Editing a minibinder against a bacterial HEPN domain-containing protein

Target sequence: MIKNPELVVRHWLEQSKEDLLSAKALLNAHRYTWCAFICQQTLEKCLKAIYVKEKKSIPPYIHKLERLCQILEIDLPNDLLESLIEIDKYYIASRYPSYVEKLNIKKLDQAKKLFSKTEEIYQWLIKKLN

Starting binder: NMKYRRAIRILKRAHRIVFRALTKVEKRIDKLEKSGDNVEELAAAQAIKEILDMIWDILSAYLLKQLRKLNKAERQ

The two are predicted to dock like this:
Amino acid sequence: MIKNPELVVRHWLEQSKEDLLSAKALLNAHRYTWCAFICQQTLEKCLKAIYVKEKKSIPPYIHKLERLCQILEIDLPNDLLESLIEIDKYYIASRYPSYVEKLNIKKLDQAKKLFSKTEEIYQWLIKKLN
Amino acid sequence: NMKYRRAIRILKRAHRIVFRALTKVEKRIDKLEKSGDNVEELAAAQAIKEILDMIWDILSAYLLKQLRKLNKAERQ
């Protein structure tokens, strides 16, 4: 059991919000693939905040967003689930820099779309915390 | 649109089966790592986890394809 779960929840949410701001900054700097990596991190941390709120314990060492949703019994609408699975691709690339070239996002429109989908899921998840 | 919804239901069920298997194997790996007693059993559990992770990724790819088809059809 975590000693002060509410403080830990706030900490995870603050880190998630910082990542969302960083993803926007990377998008504006034309660092599209890195924007995508940080989008995945944003949602992972948000889901881990929900985990601490519900379970009052240290989140598991799981990085896949779909798996975290299943642990938390979060049932996303199908349009957001599609977006979540797309974003989930960018977890592996962030662990293995050589994968960056294989997942290359060269177009602003693709990166903007991915970021917008991330914001949608983020807002949906934040509502579940309230 | 019914065929896409049926495929999605089947794939979500398959995902849940793999999720339960991953949960069991990951708990087993955690116990084996903490005890340090059985290197061969740990290696076998890690290999099983790698196979389950691959199956999970394959199921995710098929689920994404069906979700794209369903969501596109529902926008029309």

All structures and binding outcomes here are computed predictions, not measurements.

1. Q: On helix 2 of the binder, L67 packs against the target's N78, L81 and E82. Is L67->V predicted to be favourable or unfavourable for binding? A: Unfavourable, and the parent sequence stays. The variant has no reliable placement on the target. Valine is shorter and less suited to a helix, so it probably cannot fill leucine's place.

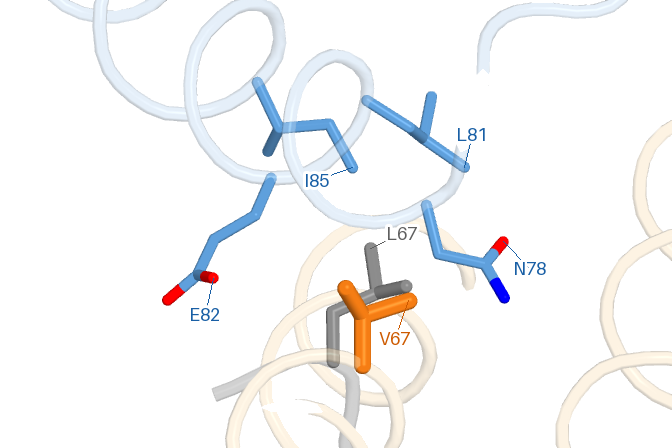
L67->V beside the target's N78, L81, E82 and I85, with the old side chain gray, the new one orange and target residues blue. These views use one predicted model apiece and draw its polar contacts as dashes; the text follows the consensus of the predictions, so the two can differ.

2. Q: E26, on binder helix 1, forms a salt bridge with the target's R67. By your best estimate, does E26->D strengthen, weaken or preserve binding? A: It roughly preserves it, by this estimate, and is not kept. The shorter D26 makes no lasting contact, but the binder's D53 now pairs with R67, which may make up the loss.

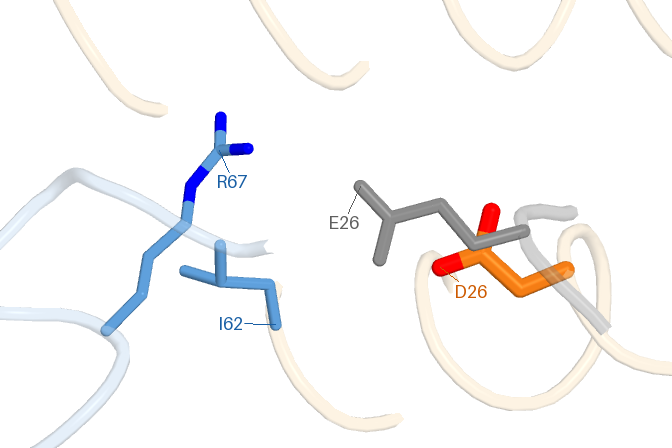
E26->D with the target's I62 and R67.

3. Q: A44, on binder helix 2, has no regular contact with the target. What consequence does A44->R have for predicted binding? A: It becomes stronger, and this variant becomes the parent sequence. R44 has no regular contact either, and the binder's L64 and R68 lose their contacts with the target's E86. The contacts do not explain the gain.

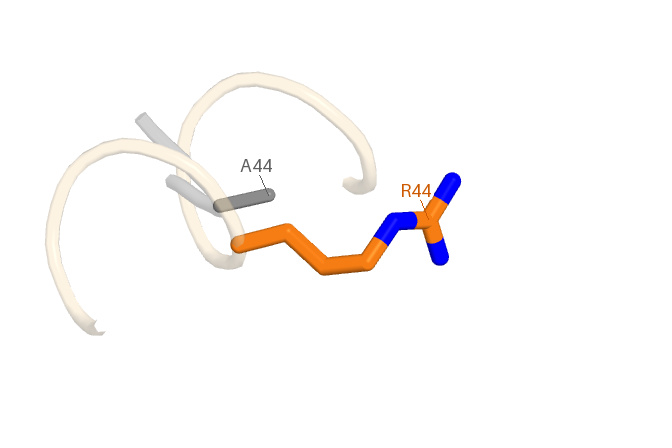
A44->R, with no target residue close enough to draw.

4. Q: With R44 in place, the binder's E26 still pairs with the target's R67. What verdict would you give E26->D now? A: Neutral; predicted binding is about flat, and E26 stays. D26 again loses the salt bridge and the binder's D53 takes it up, while the binder's K49 brings a like charge near R67. Either acidic partner seems able to serve this arginine.

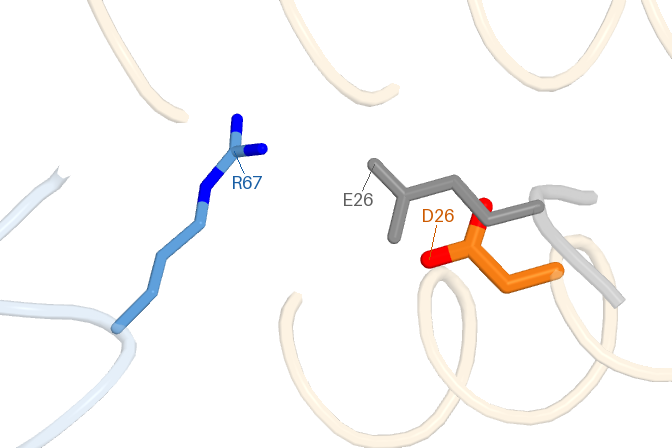
E26->D with the target's R67.

5. Q: The binder's L67 lies against the target's N78, L81 and E82. Is L67->S favourable or unfavourable in the prediction? A: Strongly unfavourable, so leucine remains. No dependable complex emerges. Small, polar serine costs more than valine does, which suggests that this spot needs a nonpolar side chain with leucine's reach.

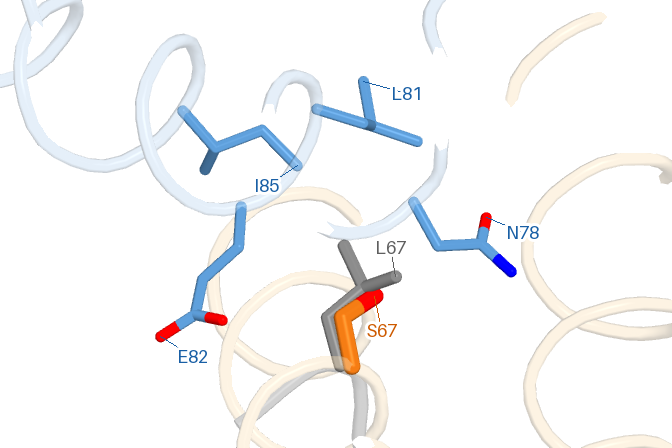
L67->S, laid onto the parent's pose, with the target's N78, L81, E82 and I85.

6. Q: T23, on binder helix 1, only grazes the target's R67. Would you estimate that T23->N strengthens, weakens or preserves binding? A: It preserves it, near enough, by this estimate, and the parent sequence is unchanged. N23 forms a hydrogen bond to R67. That arginine already has a salt bridge, and an added bond may do little more than replace one to water.

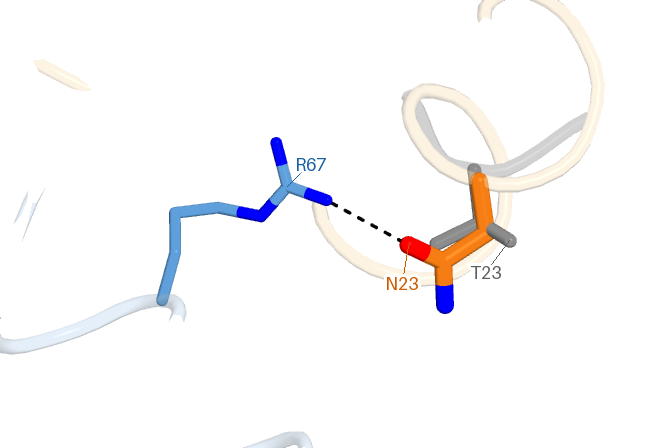
T23->N with the target's R67.

7. Q: L63, on binder helix 2, rests on the target's I85. What does L63->F do to predicted binding? A: It becomes much weaker, and the edit is dropped. The variant's position on the target is uncertain. Phenylalanine is hydrophobic too, so the likely trouble is shape: a rigid ring may not fit where leucine does.

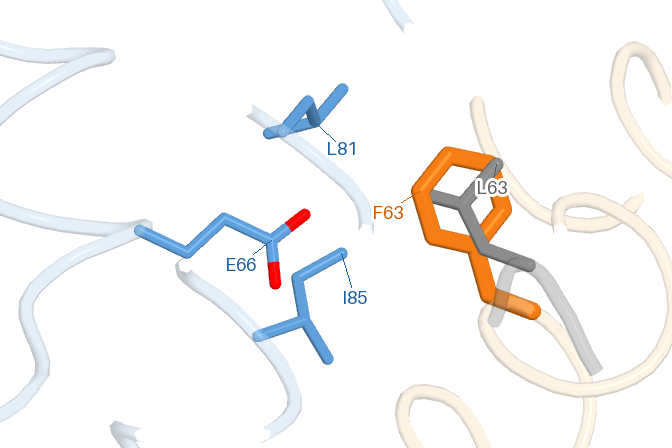
L63->F with the target's E66, L81 and I85.

8. Q: Take the same contact, between the binder's L63 and the target's I85. What verdict would you give L63->Y? A: Unfavourable; predicted binding falls sharply, and L63 stays. Again no trustworthy arrangement appears. A ring fares badly with or without a hydroxyl, which points to limited room here.

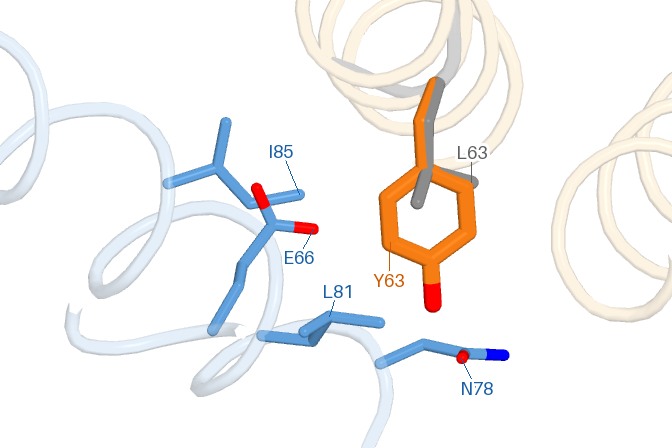
L63->Y, laid onto the parent's pose, with the target's E66, N78, L81 and I85.

9. Q: K12, on binder helix 1, donates a hydrogen bond to the target's N78. Is K12->L expected to be favourable or unfavourable for binding? A: Very unfavourable, and it is not carried forward. The binder's placement becomes unclear. Leucine removes both the bonding group and the positive charge, so a polar side chain may suit this spot, though the edit cannot show which property matters.

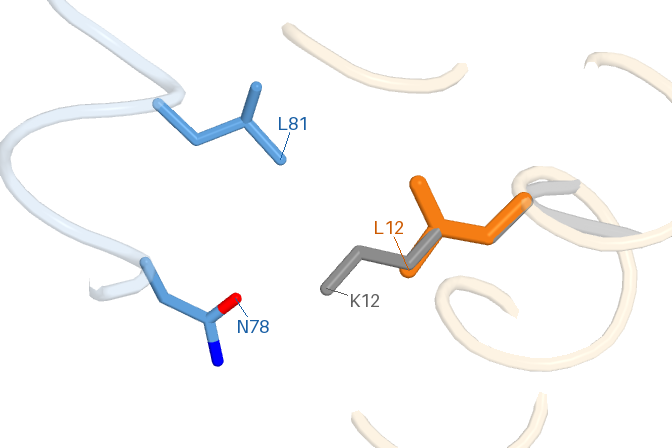
K12->L, laid onto the parent's pose, with the target's N78 and L81.

10. Q: N71, late in binder helix 2, hydrogen bonds to the target's E82 and to the backbone of its N78, and packs against its D79. What is your estimate for N71->T: stronger, weaker or preserved binding? A: Weaker, by this estimate, so N71 remains. The modelled complex is too uncertain to read contacts from. Threonine's short hydroxyl probably cannot bridge two partners as asparagine's amide does.

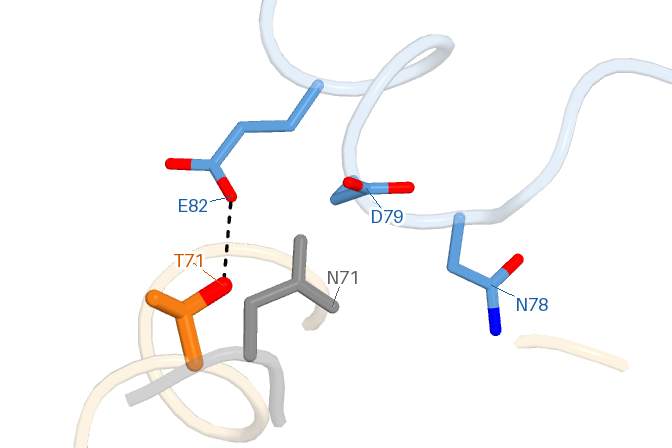
N71->T with the target's N78, D79 and E82.

11. Q: H15, on binder helix 1, leans on the target's E66 and hydrogen bonds to it. What consequence does H15->A have for binding? A: It is predicted to become far weaker, and the parent sequence stands. The variant settles into no convincing position. Alanine can neither reach the carboxylate nor donate a side-chain hydrogen bond, which plausibly leaves E66 short of a partner.

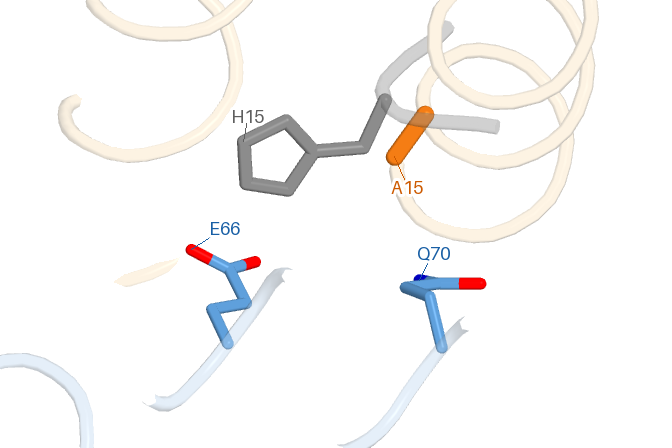
H15->A with the target's E66 and Q70.

12. Q: Start again from the binder's H15, with its packing and hydrogen bond to the target's E66. What verdict would you give H15->Q? A: Favourable; predicted binding goes up, and Q15 joins R44 in the parent sequence. Glutamine keeps the bond to E66 without the packing. The binder's L64 and R68 regain their contacts with the target's E86, while the binder's K12 loses its bond to the target's N78, so that bond alone hardly explains the cost of K12->L. A flexible donor at 15 may let the binder seat itself better.

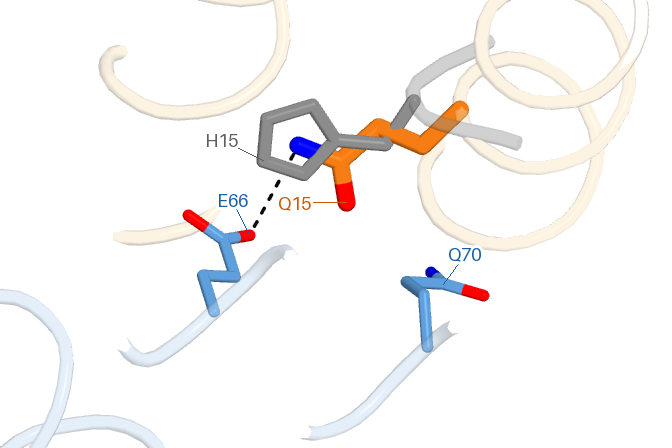
H15->Q with the target's E66 and Q70.

13. Q: R68, on binder helix 2, packs against the target's E82 and forms a salt bridge with its E86, but sits near its positive K89. Is R68->S favourable or unfavourable for predicted binding? A: Unfavourable, so arginine stays. S68 only brushes E82, and the binder's L70 comes away from the target's N78. The lost salt bridge and packing apparently outweigh any relief of repulsion from K89.

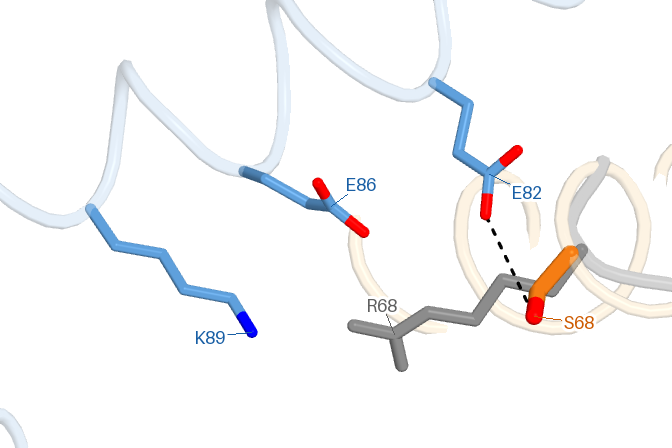
R68->S with the target's E82, E86 and K89.

14. Q: F19, on binder helix 1, sits against the target's Q70 and I71. Would you expect F19->W to strengthen, weaken or preserve binding? A: It weakens it greatly, by this estimate, and is set aside. W19 keeps the contact with I71 but loses Q70. The larger ring system probably cannot lie the way the phenyl ring does.

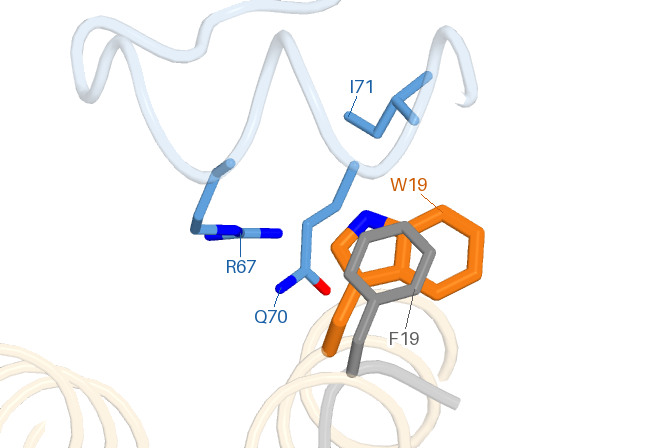
F19->W with the target's R67, Q70 and I71.

15. Q: The binder's F19 still contacts the target's Q70 and I71. What follows for predicted binding from F19->Y? A: It becomes weaker, and phenylalanine is retained. Y19 also holds I71 and gives up Q70. Tyrosine adds only a hydroxyl and costs less than tryptophan, consistent with a snug site that penalizes extra bulk.

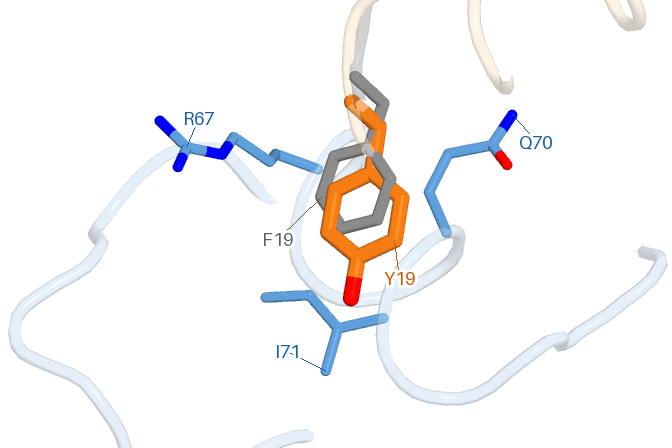
F19->Y with the target's R67, Q70 and I71.

16. Q: W56, on binder helix 2, spreads over the target's E66, R67 and Q70. What verdict would you give W56->S? A: Favourable; predicted binding rises greatly, and S56 enters the parent sequence. Serine itself only skims the target's K64. However, the binder's Q15 now packs against the target's E66, and the binder's F19 trades the target's I71 for K64 and E66. The binder's L70 also leaves the target's N78. Despite its contacts, tryptophan may have been keeping helix 1 from a closer fit to this polar patch.

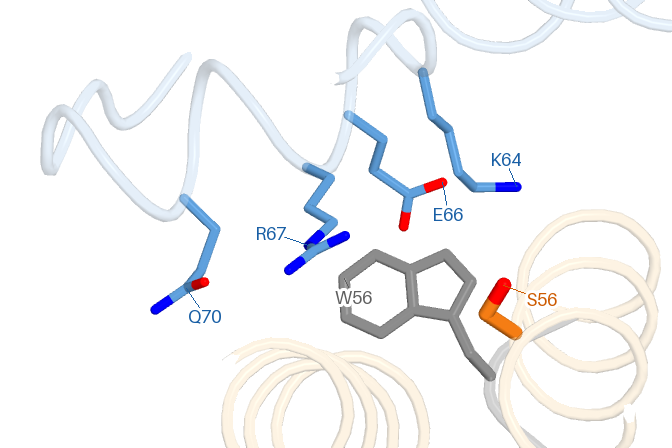
W56->S with the target's K64, E66, R67 and Q70.

17. Q: S60, on binder helix 2, hydrogen bonds to the target's K64 and E66. Is S60->V predicted to be favourable or unfavourable? A: Heavily unfavourable, so S60 stays. V60 makes only glancing contact with the target's E66 and I85. The binder's Q15 loses both its bond and its packing with E66, and the binder's F19 leaves K64, although the binder's L70 returns to the target's N78. A branched, nonpolar group between two charges likely disrupts the surrounding network.

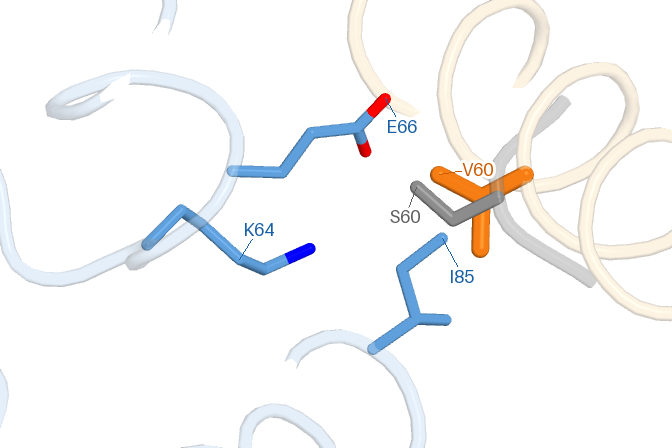
S60->V with the target's K64, E66 and I85.

18. Q: The binder's N71 still bonds to the target's E82 and N78 backbone, and touches its D79. By your estimate, does N71->F strengthen, weaken or preserve binding? A: It weakens it, by this estimate, and is not adopted. F71 packs against all three residues but forms neither hydrogen bond. The binder's K12 regains its bond to N78, while the binder's L64 loses the target's E86. Together with the threonine variant, this suggests that the site favours a well-placed amide.

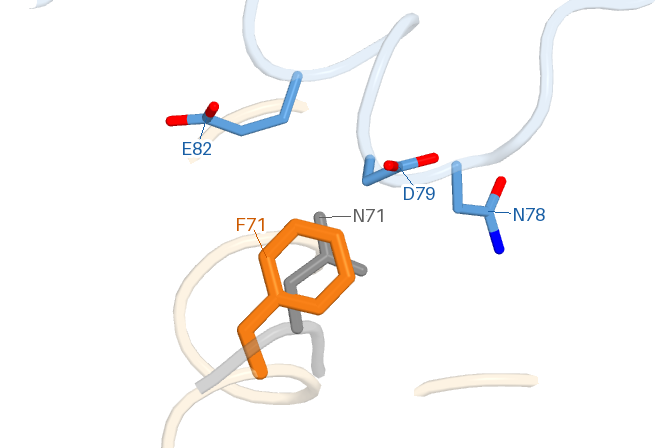
N71->F with the target's N78, D79 and E82.

The best design carries A44->R, H15->Q and W56->S. It is predicted to bind far better than the starting binder, and its interface is modelled with confidence.

Final binder: NMKYRRAIRILKRAQRIVFRALTKVEKRIDKLEKSGDNVEELARAQAIKEILDMISDILSAYLLKQLRKLNKAERQ

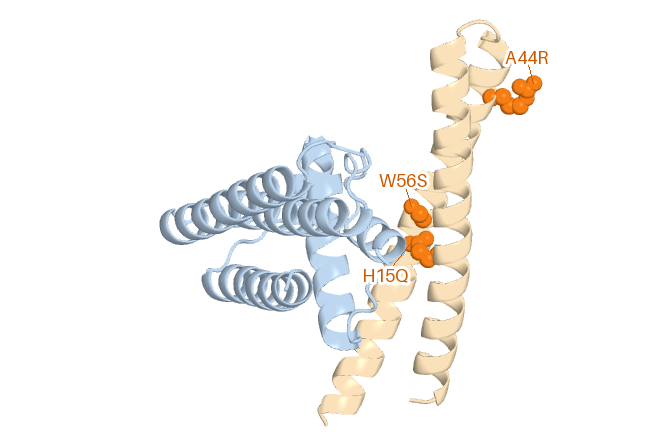
The final complex, with the target pale blue, the binder pale orange and the side chains that differ from the start as orange spheres.

What does this target want from a binder? Around the target's K64, E66, R67 and Q70, the predictions favour polar partners and little crowding. On the binder, that means glutamine at 15 and serine at 60 to bond with E66, serine in place of tryptophan at 56, and phenylalanine at 19. The target's R67 seems content with an acidic partner from binder position 26 or 53, and accepts threonine or asparagine at 23. The binder's D57 pairs with the target's K64, and its L22 rests on R67, though neither is varied here.

Along the target's stretch from N78 to E86, the predictions favour binder leucines at 63 and 67, beside the unedited L64, with arginine at 68 for the salt bridge and asparagine at 71 for its hydrogen bonds. They also prefer lysine to leucine at 12 and arginine to alanine at 44, for reasons the contacts leave open. They disfavour rings at binder position 63, larger rings at 19, shorter side chains at 67 and 68, and nonpolar replacements for the hydrogen bonding groups at 15, 60 and 71.